Engineer: The target is a ricin B lectin domain-containing protein from Actinomycetes.

Target sequence: MNHGRALAGAVAAAALAAAGLASTTAPADAADFLTIRNFGSNMCIQPNPADPTSTGVQLVQEPCDGSAAQQWSKVSLGSGNYQFVNRNTSGCMDAHGPNADRTPVDTWPCSSISNQKWNFAPTIPNALPAQLVSAIGGRCLDVAGGSWDAGAPIQIYHCTSDNSAQAWLIG

Starting nanobody, numbered sequentially along the chain: EVQLVESGGGLVQAGGSLRLSCVASGIILEDSSVAWYRQPPGNERDWVATIIGERTLYADSVKGRFTVSRDNAKNTLYLQMNSLEPEDTATYYCWDFSGQIWGQGTLVTVSS

Modelled complex:
Amino acid sequence: MNHGRALAGAVAAAALAAAGLASTTAPADAADFLTIRNFGSNMCIQPNPADPTSTGVQLVQEPCDGSAAQQWSKVSLGSGNYQFVNRNTSGCMDAHGPNADRTPVDTWPCSSISNQKWNFAPTIPNALPAQLVSAIGGRCLDVAGGSWDAGAPIQIYHCTSDNSAQAWLIG
Amino acid sequence: EVQLVESGGGLVQAGGSLRLSCVASGIILEDSSVAWYRQPPGNERDWVATIIGERTLYADSVKGRFTVSRDNAKNTLYLQMNSLEPEDTATYYCWDFSGQIWGQGTLVTVSS
């Protein structure tokens, strides 16, 4: 669990054991896993459970169930770019095509290609839900057709404001 | 040099069929993911179908009417389009994931 954080400034921390203790002392659970949940459907994204392969599997939304398939590591790549690594497959969230509407989003072997780079929008601090914007040209992570159904495919699509299909709770 | 060349487009009546081809050079399509996109007049390019290994994926608007396939010996991607509708009118492009490149496109016009 969380251990003490080193504080510059020599604050007497004997009575302040809960004061934001160290963030780098426990490499054994270095990967913080999160879910990516659609604000509209309230479902979590995962590789399609009906597809038995581990690579090139399109993402779908499913009822949130806490499984490793619905857990992602958010990895900073700098300059506001992130890579999302699926806990179950070890593949990266990937816009599997060009910057065009309905390009499928899948898991794919992790690499430095822009297809696996994502930014948050809006840039306003603590704004939730957020859009996830693909670095291949600025389209947004999107639930196809704005569907509320389990199994609905995940894609990139041109970004629109006030669109619950493109609104994500990441946490 | 990597190159993709589409062919097979043309004018067809609603309800008709066409088969599009995309011949690749400089890359091996069997080792890649390849896709068809289309651009209706005055609109943005939109996804149609993808083949990844032996798996095929289709946009809802074309499911059951279009079939994507690959002939590995000819290094060629195909799109068989059946039951064509006027809404299928577009320039059709192939796209290769490994090369990150487009073909030049082939125009399909579906008349009522």
């Amino acid at each position: 669990m969380n251990h003490g954080r080193a504080l510059a400034g020599a604050v007497a921390a004997a009575a302040l054991a809960a004061a934001g203790l160290a963030s780098t002392t426990a490499p054994a659970d270095a990967a913080d896993f999160l879910t990516i949940r659609n604000f509209g459907s309230n479902m979590c994204i995962q590789p399609n459970p009906a597809d038995p392969t581990s690579t090139g599997v399109q993402l779908v939304q499913e009822p949130c169930d806490g499984s490793a398939a619905q857990q992602w590591s958010k990895v900073s790549l700098g300059s506001g770019n992130y890579q999302f690594v699926n806990r179950n497959t070890s593949g990266c969230m990937d816009a599997h095509g060009p910057n065009a509407d309905r390009t499928p989003v899948d898991t794919w072997p992790c690499s430095s290609i822009s297809n696996q780079k994502w930014n948050f929008a809006p840039t306003i601090p603590n704004a939730l839900p957020a859009q996830l914007v693909s670095a291949i040209g600025g389209r947004c992570l999107d639930v196809a057709g704005g569907s509320w159904d389990a199994g609905a495919p995940i894609q990139i699509y041109h970004c629109t404001s006030d669109n619950s299909a493109q609104a994500w709770l990441i946490g | 040099e990597v190159q993709l060349v589409e062919s097979g487009g043309g004018l067809v009546q609603a309800g008709g069929s066409l088969r599009l081809s995309c011949v690749a050079s400089g890359i091996i399509l069997e080792d890649s993911s390849v896709a068809w996109y289309r651009q209706p007049p005055g609109n943005e390019r939109d996804w149609v179908a993808t083949i990844i290994g032996e798996r095929t994926l289709y946009a809802d608007s074309v499911k059951g009417r279009f079939t994507v396939s690959r002939d590995n010996a000819k290094n060629t991607l195909y799109l068989q389009m059946n039951s064509l509708e006027p809404e299928d009118t577009a320039t059709y492009y192939c796209w290769d994931f490994s090369g990150q490149i487009w073909g030049q496109g082939t125009l399909v016009t579906v008349s009522s």

Analyst: All structures and binding changes here are computed, not measured, and reflect how a structure prediction model rates each variant's interface.

Engineer: The first candidate is S33N/F97L. Binder S33, in CDR1, hydrogen-bonds to and rests against target H96, while F97, in CDR3, packs on target H96, W108 and I113. Does predicted binding improve over the starting design?

Analyst: No, it declines sharply, and no reliable pose emerges. Both mutations alter side chains touching target H96, so the fit there may suffer. The starting design remains the current lead.

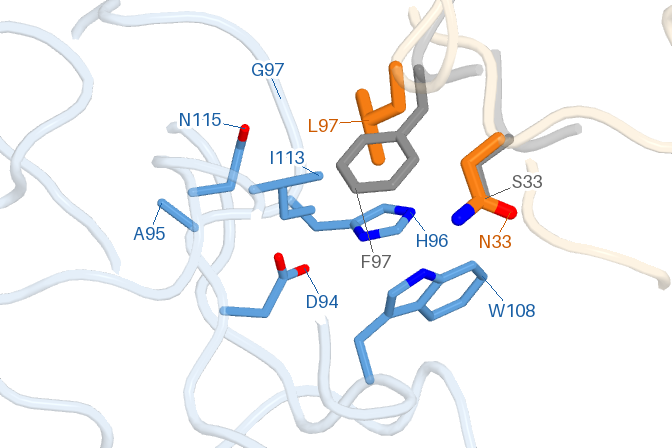
F97L and S33N overlaid on the lead's pose near target H96 and W108, with old side chains gray, new ones orange and target residues blue. Dashes in these pictures mark polar contacts in a single prediction; some don't hold up in repeat predictions, and the text doesn't count them.

Engineer: W95L/F97T changes two CDR3 aromatics, with binder W95 lying against target G97 and P98. Is it expected to make the binder stickier?

Analyst: No, it is predicted to be far less sticky, with no dependable placement. Tryptophan offers a broad face to a glycine-proline stretch, and leucine may cover too little of it, though F97T could also contribute.

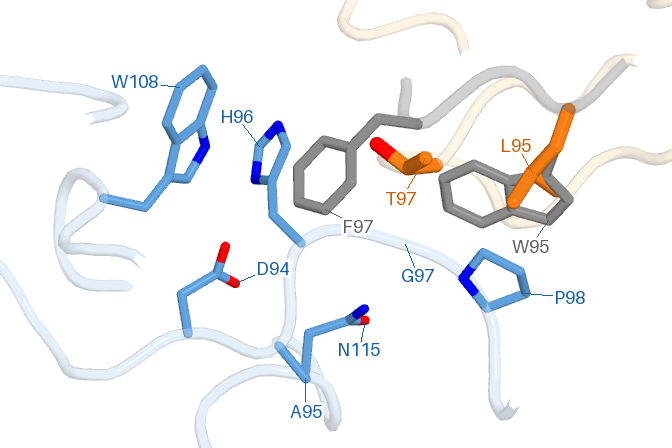
F97T and W95L overlaid on the lead's pose near target H96, G97 and P98.

Engineer: In CDR2, binder I52 packs on target G56, H96 and W108, and L57 grazes target Q58. Is S33R/I52L/L57F predicted to bind more strongly?

Analyst: No, it appears to bind much more weakly, and the model cannot settle on a complex. Arginine may crowd target H96, and leucine, although as greasy as isoleucine, branches differently.

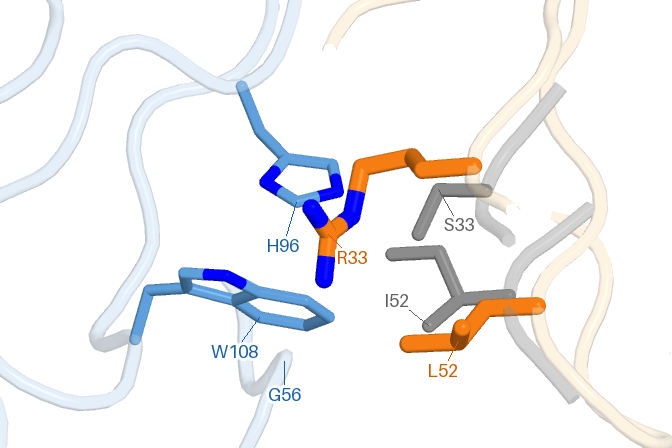
S33R and I52L overlaid on the lead's pose near target G56, H96 and W108.

Engineer: I52T/F97Y puts hydroxyls on two binder side chains that meet target H96 and W108. Does predicted binding improve on the current lead?

Analyst: No, it falls steeply, and the pose is uncertain. Threonine keeps isoleucine's branching but offers less nonpolar surface, while tyrosine's hydroxyl needs room and a partner. Either could be the cost.

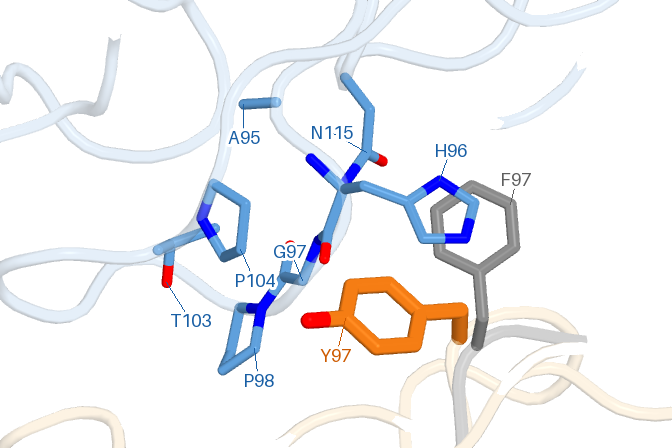
F97Y overlaid on the lead's pose near target H96, G97 and P98.

Engineer: Binder R55, in CDR2, forms a salt bridge with target D51. Is I52V/R55Y/F97G expected to be stickier?

Analyst: No, the prediction is far less sticky, without a trustworthy pose. Valine trims one contact with target H96 and W108, glycine deletes a side chain touching both, and tyrosine cannot form a salt bridge. Their effects cannot be separated.

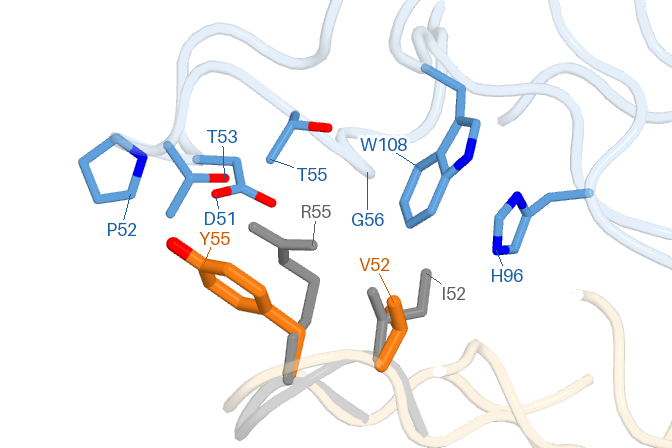
R55Y and I52V overlaid on the lead's pose near target D51, G56 and W108.

Engineer: R55N/L57F/F97H changes the binder's contacts with target D51, Q58 and the H96 region. Is it predicted to bind more strongly?

Analyst: No, it appears much weaker. With no credible complex to inspect, the cause is unclear, although L57F adds bulk where leucine only brushes the target.

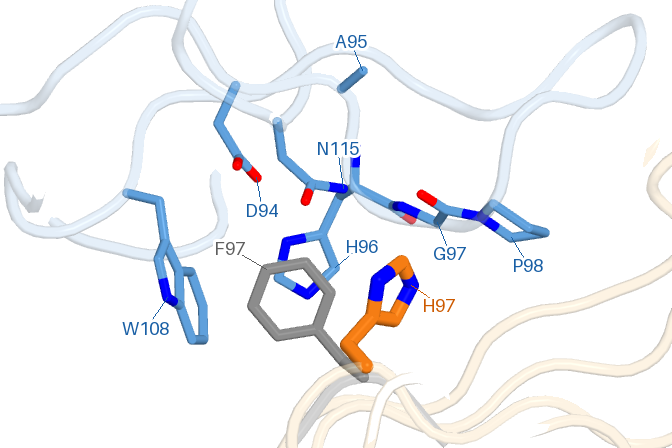
F97H overlaid on the lead's pose near target H96, G97 and W108.

Engineer: R55H/F97L replaces the arginine paired with target D51 and the ring against target W108. Does predicted binding improve?

Analyst: No, it drops heavily, and the binder finds no convincing position. Histidine is shorter than arginine and mostly neutral, and leucine lacks a flat ring, but neither is tested alone.

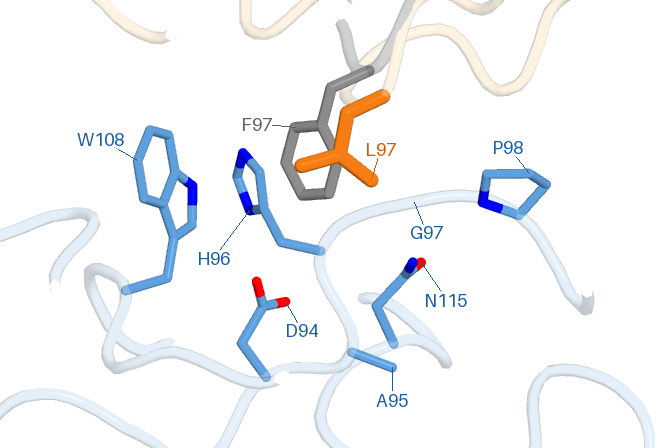
F97L overlaid on the lead's pose near target H96, G97 and W108.

Engineer: S33P/F97Y alters two binder residues touching target H96. Is it expected to make the binder stickier?

Analyst: No, it comes out far less sticky in the model, with an unreliable pose. Proline cannot supply serine's hydrogen bond and may bend CDR1. Tyrosine's contribution remains unknown.

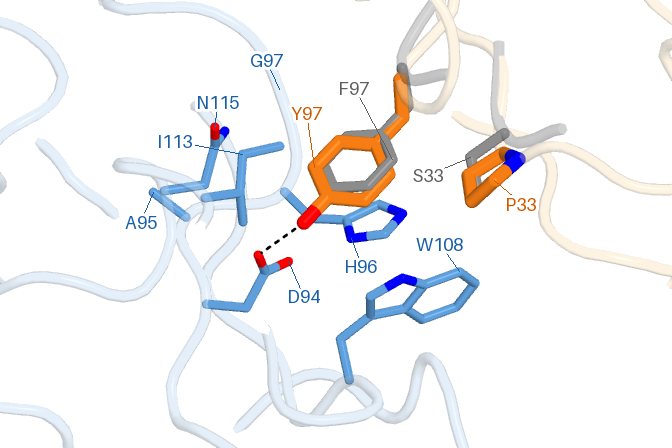
F97Y and S33P near target H96, W108 and I113.

Engineer: Binder Q100, in CDR3, only skims target N115. Is S33F/L57H/Q100S, which also changes the contacts with target H96 and Q58, predicted to bind more strongly?

Analyst: No, it appears far weaker, and no clear docking arrangement survives. Since L57 and Q100 make only marginal contact, I suspect S33F, which substitutes a bulky ring for a small hydrogen-bonding group.

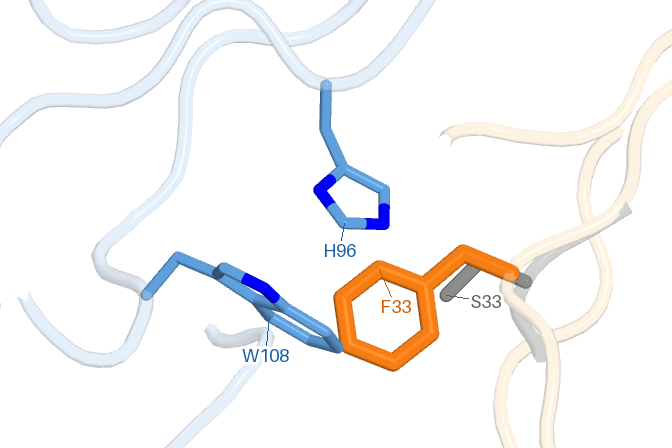
S33F overlaid on the lead's pose near target H96 and W108.

Engineer: S33K/I52T/L57F changes two neighbors of target H96 and the leucine near target Q58. Does predicted binding improve on the current lead?

Analyst: No, it declines greatly, leaving the placement in doubt. Lysine may be too long for serine's spot, and threonine may weaken the nonpolar contact beside it.

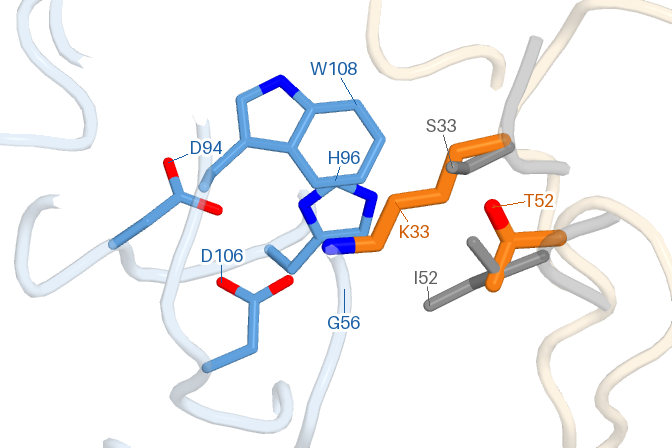
S33K and I52T overlaid on the lead's pose near target H96, D106 and W108.

Engineer: R55K/W95L/F97N changes the residues meeting target D51, P98 and H96. Is it expected to be stickier?

Analyst: No, it is predicted to be much less sticky, with no secure pose. Lysine preserves the charge, so losing tryptophan's cover over target G97 and P98 is a plausible cause. The combination cannot tell us what asparagine does alone.

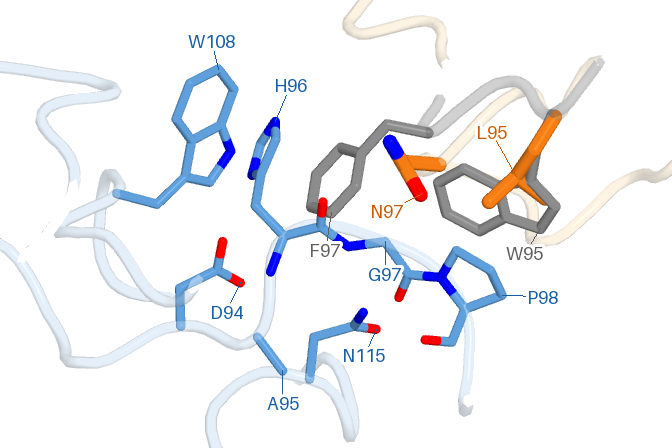
F97N and W95L overlaid on the lead's pose near target H96, G97 and P98.

Engineer: S33L/R55S replaces the binder's hydrogen-bond partner for target H96 and its salt-bridge partner for target D51. Is it predicted to bind more strongly?

Analyst: No, it appears to bind far more weakly, and the complex is poorly defined. Leucine is larger than serine and has no hydroxyl, which fits the trouble seen with other changes at 33, though R55S may share responsibility.

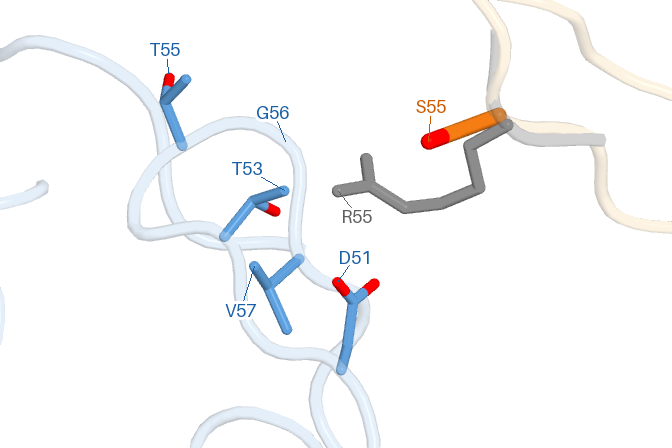
R55S overlaid on the lead's pose near target D51, T53 and T55.

Engineer: I52M/W95M/F97D changes three binder residues packed around target H96, G97, P98 and W108. Does predicted binding improve?

Analyst: No, it falls a long way, with no believable pose. Flexible methionines may poorly replace a branched chain and a rigid ring, and aspartate brings a charge that is costly to bury. The starting design is still the current lead.

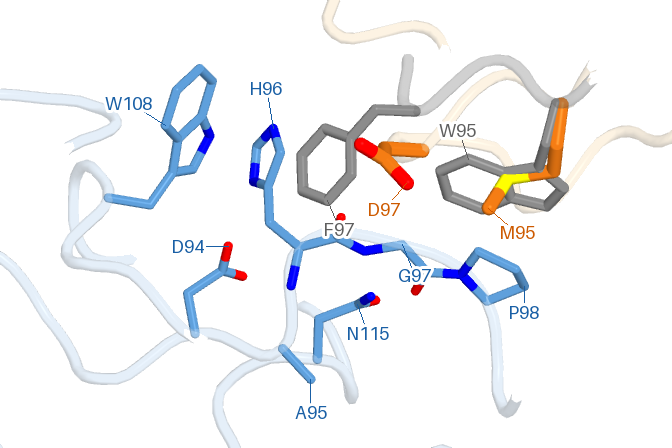
F97D and W95M overlaid on the lead's pose near target H96, G97 and P98.

Engineer: Binder I28, in CDR1, and G53, in CDR2, have no consistent target contact, while R55 pairs with target D51. Is I28N/G53K/R55T expected to be stickier?

Analyst: Yes, it is predicted to be far stickier and becomes the current lead. Binder K53 packs on target W108, and binder L57 now rests on target Q58. Binder N28 and T55 make no lasting contact, so the salt bridge is dispensable in this combination. Lysine's long chain suits an aromatic face and may explain the gain, but no variant isolates it.

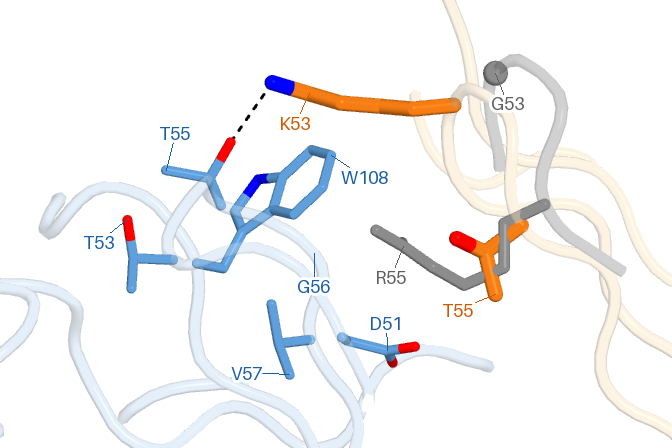
R55T and G53K near target D51, T55 and W108.

Engineer: In this lead, binder L57 packs on target Q58 and P104, and I52 and F97 still meet target H96 and W108. Is I52S/L57T/F97W predicted to bind more strongly?

Analyst: No, it appears much weaker, and the pose becomes unreliable. Serine and threonine strip nonpolar surface from CDR2, while tryptophan may be awkward to accommodate at 97.

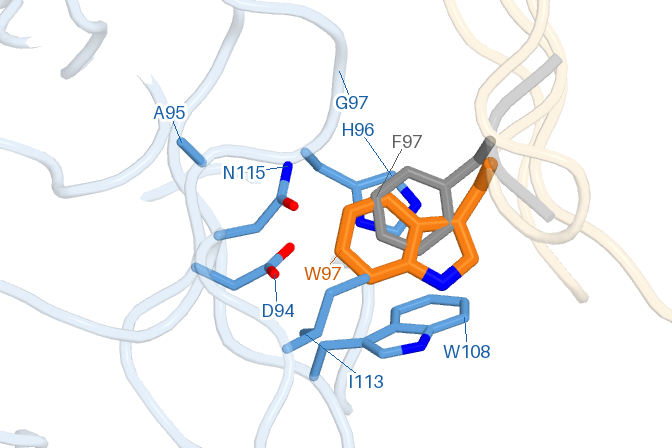
F97W near target H96, W108 and I113.

Engineer: Binder D31, in CDR1, makes no regular target contact, and F97 packs on target H96, W108 and I113. Does D31T/F97N improve predicted binding over the current lead?

Analyst: Yes, predicted binding improves, making this the current lead. Binder N97 gives up the ring's packing and hydrogen-bonds to the backbone of target G97, while T31 remains out of steady contact. A compact amide plausibly suits that loop backbone, but D31T may contribute. F97N fared badly alongside R55K/W95L in the starting design, so its context seems to matter.

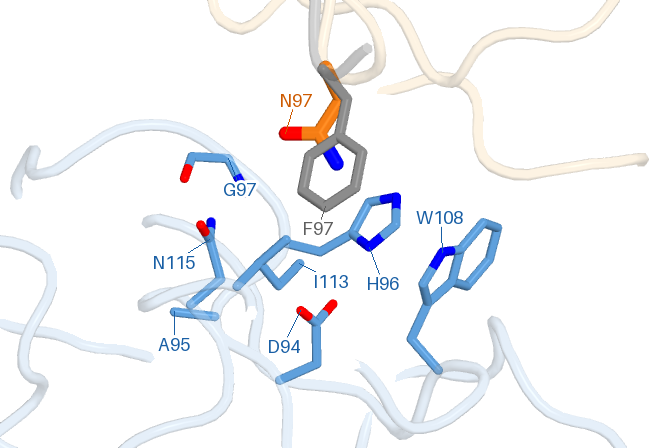
F97N near target H96, G97 and W108.

Engineer: Binder T50, in CDR2, lightly touches target P104. Is S33A/T50I/I52F, which also changes two partners of target H96, expected to be stickier?

Analyst: No, it is modelled as far less sticky, with no well-supported pose. Alanine is small but lacks serine's hydroxyl, so size may not be the only requirement at 33. The added bulk at 50 and 52 could equally be responsible.

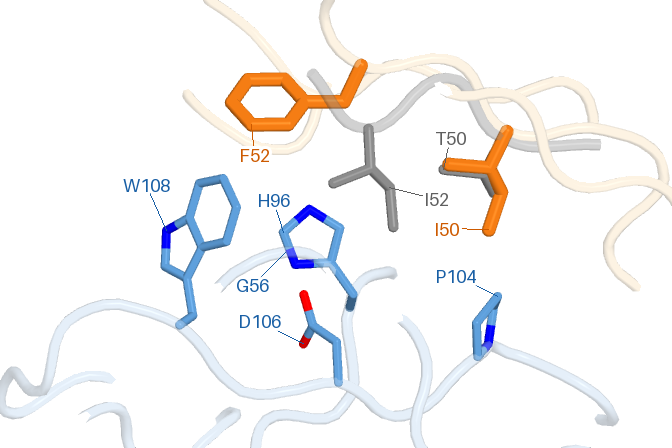
I52F and T50I overlaid on the lead's pose near target H96, P104 and W108.

Engineer: T50F/I52M/N97Y changes the light touch on target P104, the packing on target G56, H96 and W108, and the hydrogen bond to target G97. Is it predicted to bind more strongly?

Analyst: No, it appears to bind far more weakly, and the binder shifts. Binder F50 packs on target H96, G97 and P98, and M52 keeps target G56 and H96 but trades W108 for P104. Binder Y97 hydrogen-bonds to target D94 and the A95 backbone, and lies against target D94, H96, G97, W108 and N115.

Meanwhile, framework Y37 loses its packing on target P98 and A100, which binder W47 picks up, and its hydrogen bond to target T103. Binder K63 also comes near the like-charged target R102. The new rings may gain local contacts by displacing a better overall fit.

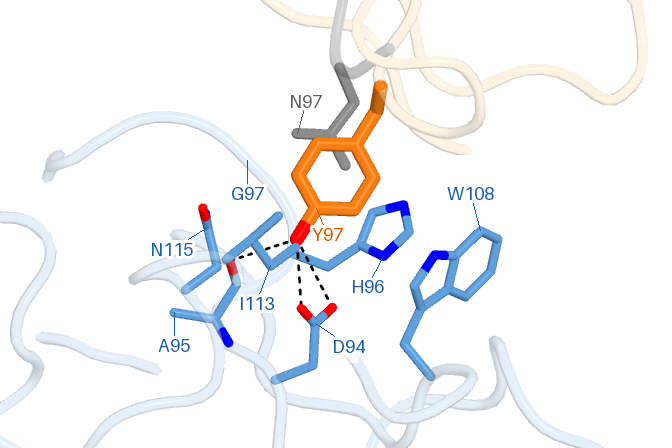
N97Y near target D94, H96, G97 and W108.

Engineer: Which design is best overall?

Analyst: The one carrying I28N/D31T/G53K/R55T/F97N, which has a confidently modelled interface and is predicted to bind far better than the start.

Final sequence: EVQLVESGGGLVQAGGSLRLSCVASGINLETSSVAWYRQPPGNERDWVATIIKETTLYADSVKGRFTVSRDNAKNTLYLQMNSLEPEDTATYYCWDNSGQIWGQGTLVTVSS

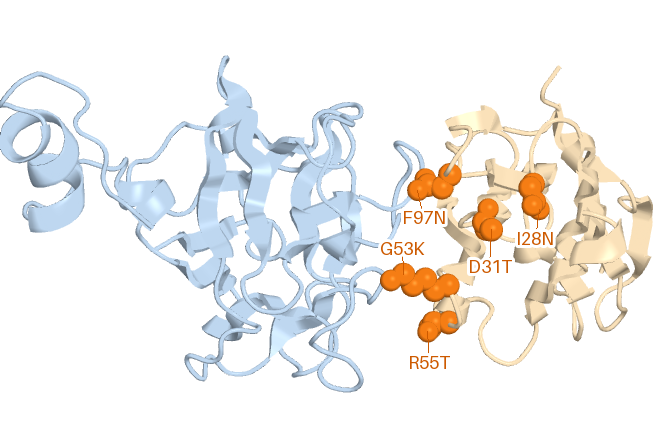
The final complex, with the target pale blue, the binder pale orange and side chains that differ from the start as orange spheres.

Engineer: What does this target want from a binder?

Analyst: The predictions favor a close fit around target H96 and W108: a small hydroxyl at binder 33 and a branched nonpolar side chain at 52. Binder K53 lies on target W108 and, in the final model, hydrogen-bonds to the side chain and backbone of target T55. Binder L57 covers target Q58 and P104, while a compact amide at 97 meets the target G97 backbone.

Broad aromatics cover the adjoining loop, with binder W95, W102 and Y37 all on target P98, and Y37 hydrogen-bonding to target T103. Framework W47 packs on target R102 and P104 and forms a backbone hydrogen bond with target D101. Acidic binder residues E44 and D46 pair with target R139 and R102, respectively, although these framework positions are never varied.

Every candidate replacing S33, I52 or W95 is predicted to be far worse, though always with other mutations present. The predictions favor keeping those residues, avoiding bulk that dislodges Y37, and seeking gains at the edge of the interface, where a long side chain can reach target W108 and the salt bridge to target D51 can be spared.